Student: What surface does this minibinder cover on the DUF5655 domain-containing protein from Pedobacter quisquiliarum?

Target: MTNMVFNDPQLAEFLSRKSAHSKLLLAHLVSAFDEIGEVHVHATKTMVGFRRRRNFAYIIQFGKGFIDFLLPFKEPFEDNLCFRKISQLPGEQTYNHHIRIMAAEDINEEVRFYMQKAYGLAD

Starting binder: GEAEFERFDRRLLKLLEDVYAEFEDRLDNDEDDEDDAEQLEEIMDELADLLVFFEFRAEYEEEEEEQ

Structure prediction before any mutation:
């Protein structure tokens, strides 16, 4: 569950500067990923990464009342309300799907579907 | 060649990380009005796309080197 966060001193140091609310939102997101399968949560130099063999999701911003996280896919999943933004760098085939979580309820069935898809592709 | 390109990528990643951290610190210190803070958040959102791209490439290269 959230004990991987407590067992990683580098992640704890990274999170020490983040708001209490955004850390609670992180815990909800980690709990949602734990329901899907085994995942390693770690700090990169600027973000929190979710990793199996490789990173498949990133928390890209910790705001005062939200977190934004990103799911990279090889195709754009347009017409889905859960994505505030889908972006692609020039010349790259990866589409970054941005999701803003402001409350635990924002991790709904649609968000969980794409979380599960990203998890499955990172095997 | 490829080695020079990879060193350039790592240098760019370091620069982007430093800029991101400075903008985040500026937001955390509440130094801007609401319009400027919102604009800064939008800029950080764009930087995040670049950071994910370069973080992915850097991680991929580290896996190849650890054969």

Tutor: Its two helices cover strands and loops where hydrophobic side chains lie among polar and basic ones. All structures and binding effects here are computed, and only experiments could confirm them.

Student: In binder helix 2, Asp49 salt-bridges target Lys85 and hydrogen-bonds to Ser87, Asn96 and His98, while binder Leu51 touches target Met47. What about aspartate 49 to arginine with leucine 51 to serine?

Tutor: That is expected to hurt, and no reliable binding pose emerges. Reversing a charge or losing hydrophobic contact could be responsible. The starting binder remains our template, the best design so far.

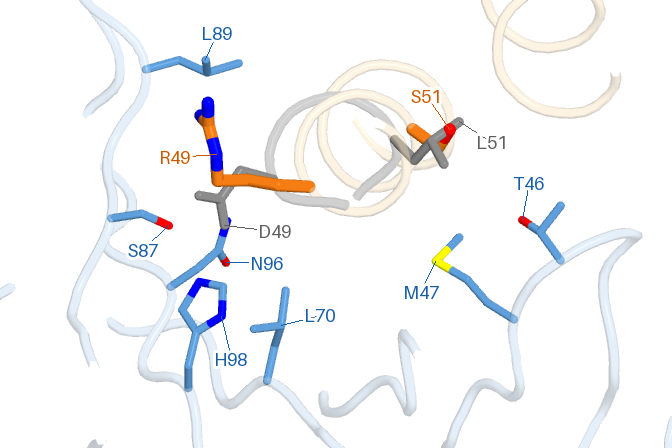
Aspartate 49 to arginine and leucine 51 to serine (old gray, new orange), near target Met47, Asn96 and His98 (blue). Only one of the repeated predictions is pictured each time, with dashes for its possible hydrogen bonds; the text goes by what most predictions agree on, which may be fewer bonds.

Student: And glutamate 24 to tyrosine with phenylalanine 56 to leucine? The glutamate pairs with target Lys18; the phenylalanine grazes target Arg54 and Tyr58.

Tutor: Little change is expected, so the template stays. Tyr24 hydrogen-bonds to target Lys18 and the Phe62 backbone, and Leu56 meets target Pro72, perhaps offsetting the lost salt bridge.

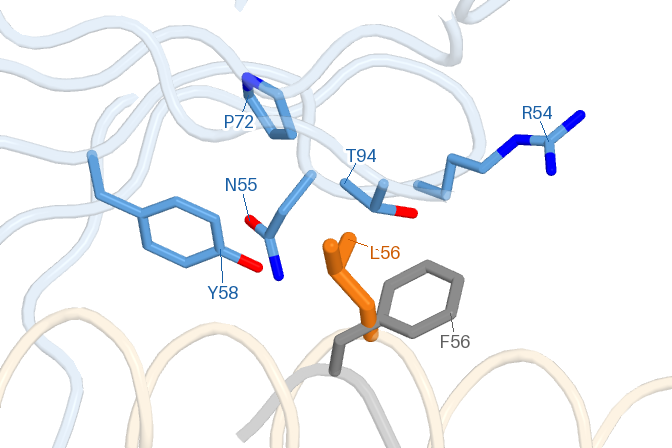
Phenylalanine 56 to leucine, with target Arg54, Tyr58 and Pro72.

Student: Binder Leu50 rests on Leu89 in a target loop. What does leucine 50 to methionine do?

Tutor: It is expected to be neutral and is not kept. Met50 finds no lasting contact, suggesting this one contributes little.

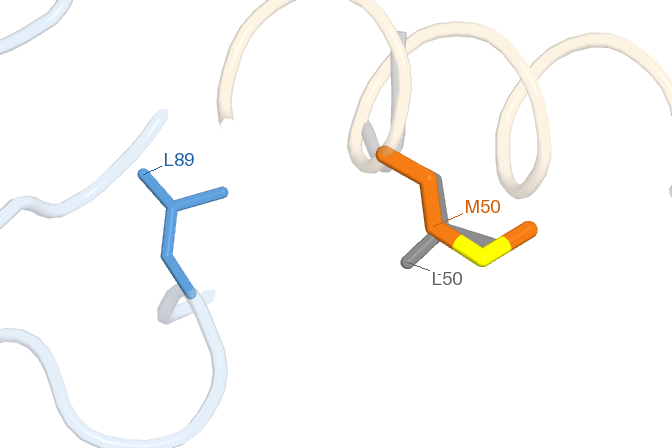
Leucine 50 to methionine, beside target Leu89.

Student: How about glutamate 41 to leucine with aspartate 49 to alanine? Glu41 skims target Gln61 and Phe66, and Asp49 has its polar network.

Tutor: This pair is expected to hurt, leaving the binder's placement uncertain. Alanine cannot make aspartate's side-chain bonds, a plausible cause, though Leu41 may contribute.

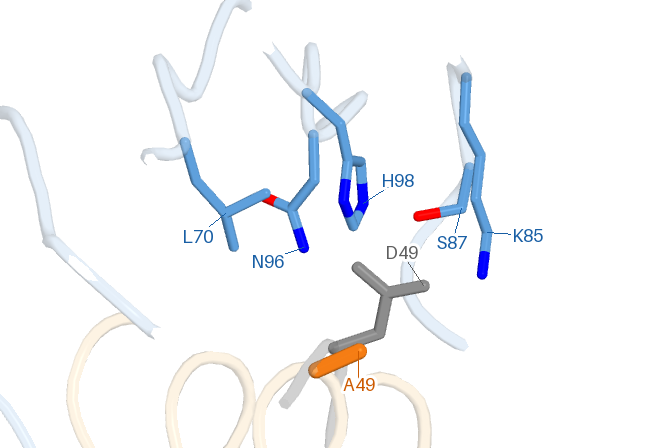
Aspartate 49 to alanine, with target Lys85, Ser87, Asn96 and His98.

Student: Binder Glu46 and Asp49 both pair with target Lys85. What follows from glutamate 46 to valine and aspartate 49 to tyrosine?

Tutor: They are expected to hurt, with no dependable pose. Every replacement of Asp49 fares poorly, suggesting a short acid suits these strands, although each comes with another mutation.

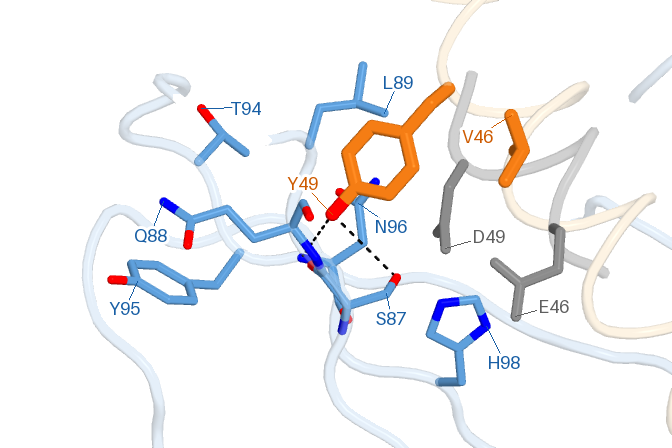
Aspartate 49 to tyrosine and glutamate 46 to valine, near target Ser87, Asn96 and His98.

Student: Consider glutamate 17 to tyrosine with glutamate 46 to glutamine. Glu17, in helix 1, lies against target Lys45 and Thr46; Glu46 pairs with target Lys85.

Tutor: Together they are expected to hurt. The model cannot place the binder reliably, possibly because removing acids weakens attraction to these lysines.

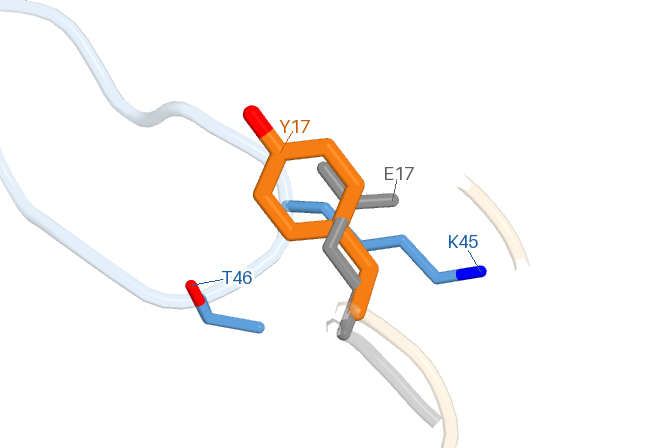
Glutamate 17 to tyrosine, beside target Lys45 and Thr46.

Student: Binder Tyr20 touches target Thr46 and hydrogen-bonds to the Ile60 backbone, while binder Glu41 just reaches target Gln61 and Phe66. What about tyrosine 20 to phenylalanine with glutamate 41 to arginine?

Tutor: These are expected to help, and this design becomes the template. Phe20 sits against target Thr46 and Met47; Arg41 hydrogen-bonds to target Gln61 and lies along Phe66. Better packing at either site may outweigh the salt bridges that binder Asp45 and Glu46 lose with target Lys85.

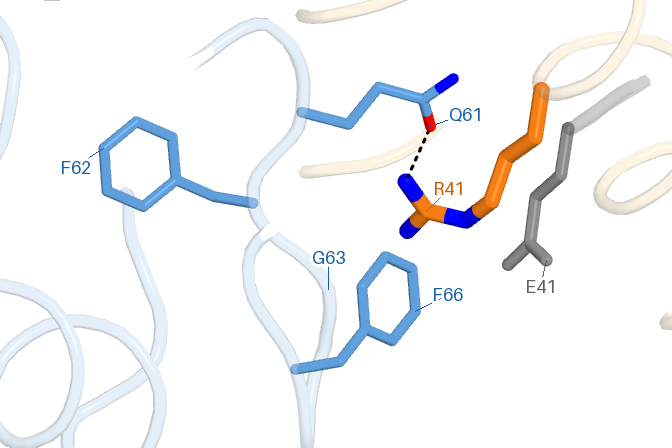
Glutamate 41 to arginine, with target Gln61 and Phe66.

Student: What of glutamate 24 to glutamine, facing target Lys18, plus arginine 41 to serine, facing target Gln61 and Phe66?

Tutor: No real difference is expected, and the template holds. Gln24 hydrogen-bonds to the target's Phe62 backbone, and Ser41 to target Gln61 and Arg100. Hydrogen bonding may matter more than charge here.

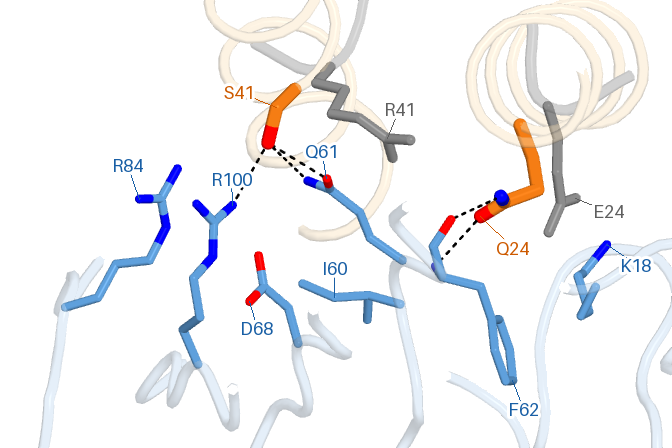
Arginine 41 to serine and glutamate 24 to glutamine, near target Lys18, Gln61, Phe62 and Arg100.

Student: In this template, Ala21 brushes target Thr46 and Phe56 rests on target Pro72. How do alanine 21 to proline and phenylalanine 56 to valine fare?

Tutor: They are expected to hurt. Val56 touches target Pro72 and Thr94, but Pro21 has no stable partner, and binder Phe20 loses target Met47. Proline may distort helix 1, though its effect is not isolated.

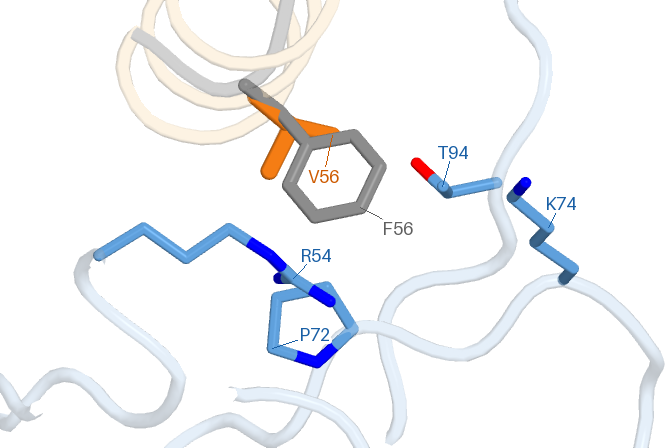
Phenylalanine 56 to valine, with target Pro72 and Thr94.

Student: And valine 52 to asparagine with phenylalanine 56 to methionine? Val52 nestles among target Met47, Tyr58 and Leu70, with Phe56 on target Pro72.

Tutor: The combination is expected to hurt. Asn52 keeps those neighbours and hydrogen-bonds to target Asn96, while Met56 touches target Tyr58, Pro72 and Leu89. Burying a polar amide may cost more than the bond repays; binder Phe20 also loses its packing.

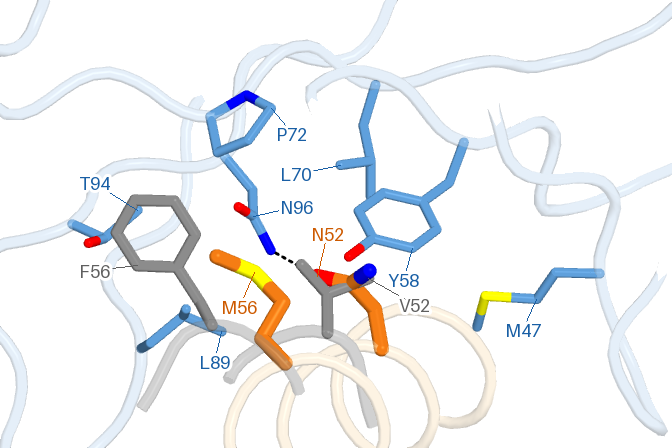
Valine 52 to asparagine and phenylalanine 56 to methionine, among target Met47, Tyr58, Leu70 and Pro72.

Student: Binder Leu51 touches target Met47, and binder Glu55 hardly reaches target Thr44, Asn55 and Tyr58. What about leucine 51 to isoleucine with glutamate 55 to phenylalanine?

Tutor: Both carry into a new template, since together they are expected to help. Ile51 retains its contact, Phe55 lies against target Thr44 and Tyr58, and binder Phe56 gains target Asn55 and Tyr58. The added ring plausibly extends the hydrophobic interface, but isoleucine may share the credit.

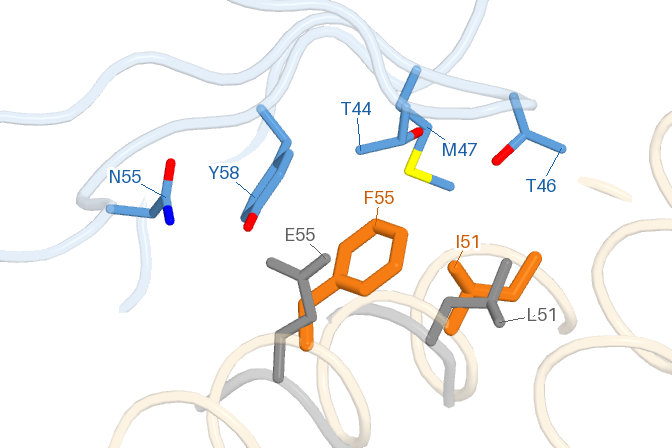
Glutamate 55 to phenylalanine and leucine 51 to isoleucine, with target Thr44, Met47 and Tyr58.

Student: Binder Tyr60 has no persistent target contact. What does tyrosine 60 to glutamate do?

Tutor: It is expected to help and joins the template. Glu60 has no steady partner either, so direct contacts do not explain this. Elsewhere, binder Lys14 moves away from target Lys45, possibly easing repulsion, although binder Asp25 loses a salt bridge to target Arg17.

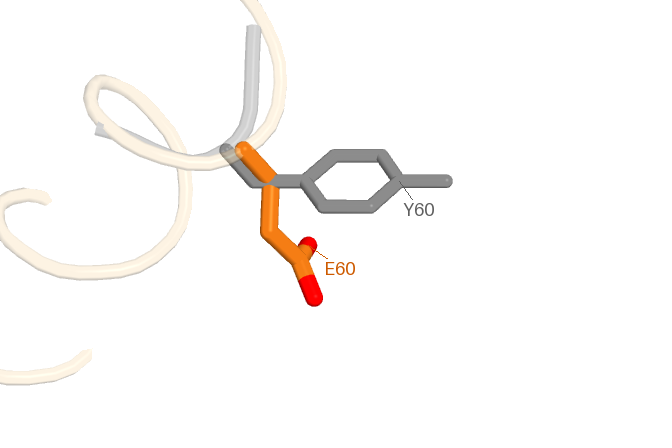
Tyrosine 60 to glutamate, with no target residue close enough to draw.

Student: How about phenylalanine 53 to isoleucine, where the ring lies on target loop residues Leu89 and Glu92?

Tutor: This mutation is expected to hurt. Ile53 keeps both neighbours but may cover them less well than a ring. Helix 1 also loses a hydrogen bond to target Thr46 and contact with Met47.

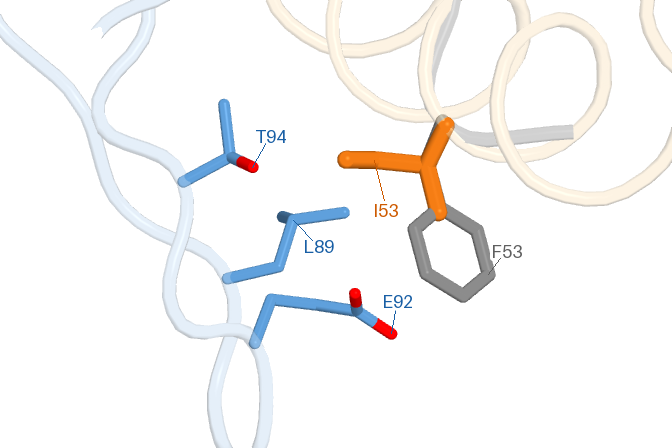
Phenylalanine 53 to isoleucine, beside target Leu89 and Glu92.

Student: Take methionine 44 to leucine with aspartate 45 to serine. Both original residues contact target Gln61; the aspartate also pairs with target Arg84, touches His98 and sits near the like-charged Asp68.

Tutor: The pair is expected to hurt. Leu44 keeps its contact, while Ser45 trades aspartate's partners for a hydrogen bond to target Lys85. Losing the salt bridge may outweigh any relief from repulsion, though leucine could also matter.

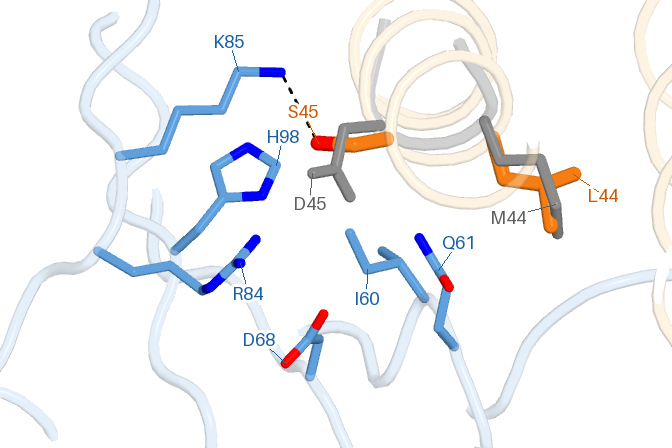
Aspartate 45 to serine and methionine 44 to leucine, near target Gln61, Arg84 and Lys85.

Student: What if methionine 44 to leucine, against target Gln61, accompanies glutamate 2 to leucine, at a position without steady contacts?

Tutor: That too is expected to hurt, and the unchanged contacts do not explain why. Leu44 appears in both designs, hinting that flexible methionine fits better.

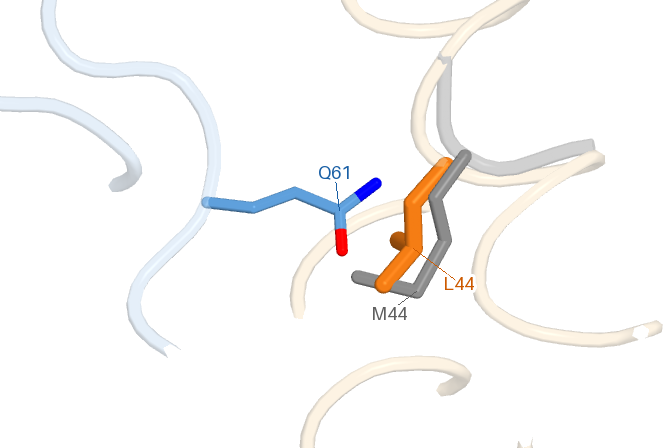
Methionine 44 to leucine, beside target Gln61.

Student: And glutamate 22 to glycine, where helix 1 makes no lasting target contact?

Tutor: Its expected effect is negligible, so it is not adopted. Gly22 also lacks a partner, which may explain the tolerance.

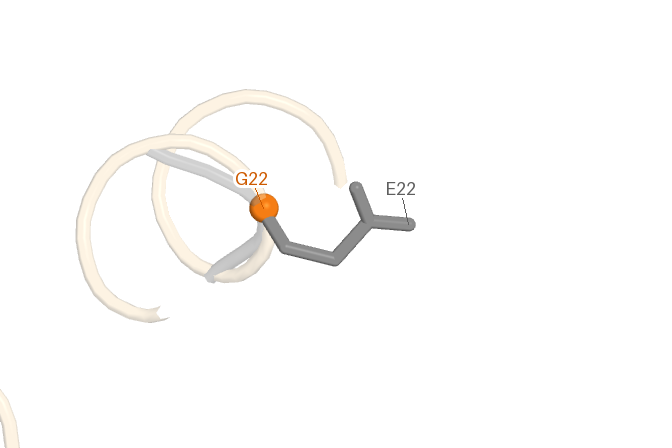
Glutamate 22 to glycine, with no target residue near enough to show.

Student: Which design is best overall?

Tutor: The template carrying Phe20, Arg41, Ile51, Phe55 and Glu60 is predicted to be far better than the start, with a confidently modelled interface.

Its sequence: GEAEFERFDRRLLKLLEDVFAEFEDRLDNDEDDEDDAEQLREIMDELADLIVFFFFRAEEEEEEEEQ

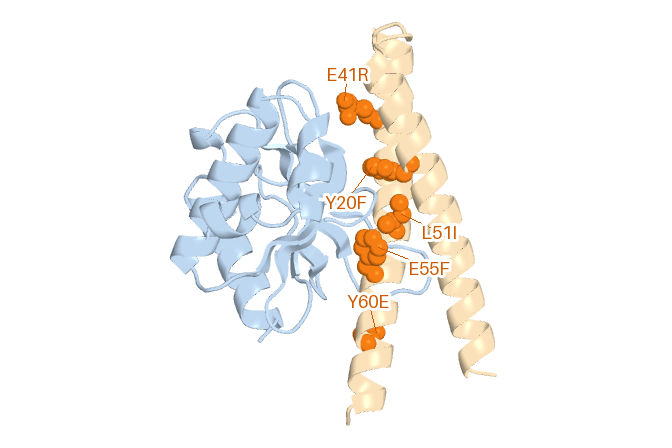
The final complex, with the target pale blue, the binder pale orange and changed side chains as orange spheres.

Student: What does this target want from a binder?

Tutor: The predictions favor aspartates at binder positions 45 and 49, facing target Arg84, Lys85 and His98. Beside them, they favor hydrophobic Ile51 and Val52, with phenylalanines at 20, 53, 55 and 56, covering the target around Met47, Tyr58, Pro72 and Leu89. Hydrogen-bonding side chains suit binder positions 24 and 41, methionine suits 44, and glutamate suits 17 and, away from the interface, 60.

They discourage replacing those aspartates, putting a polar residue at 52, removing the ring at 53 or placing proline within helix 1. Most of these preferences come from paired mutations, so individual contributions remain inferences.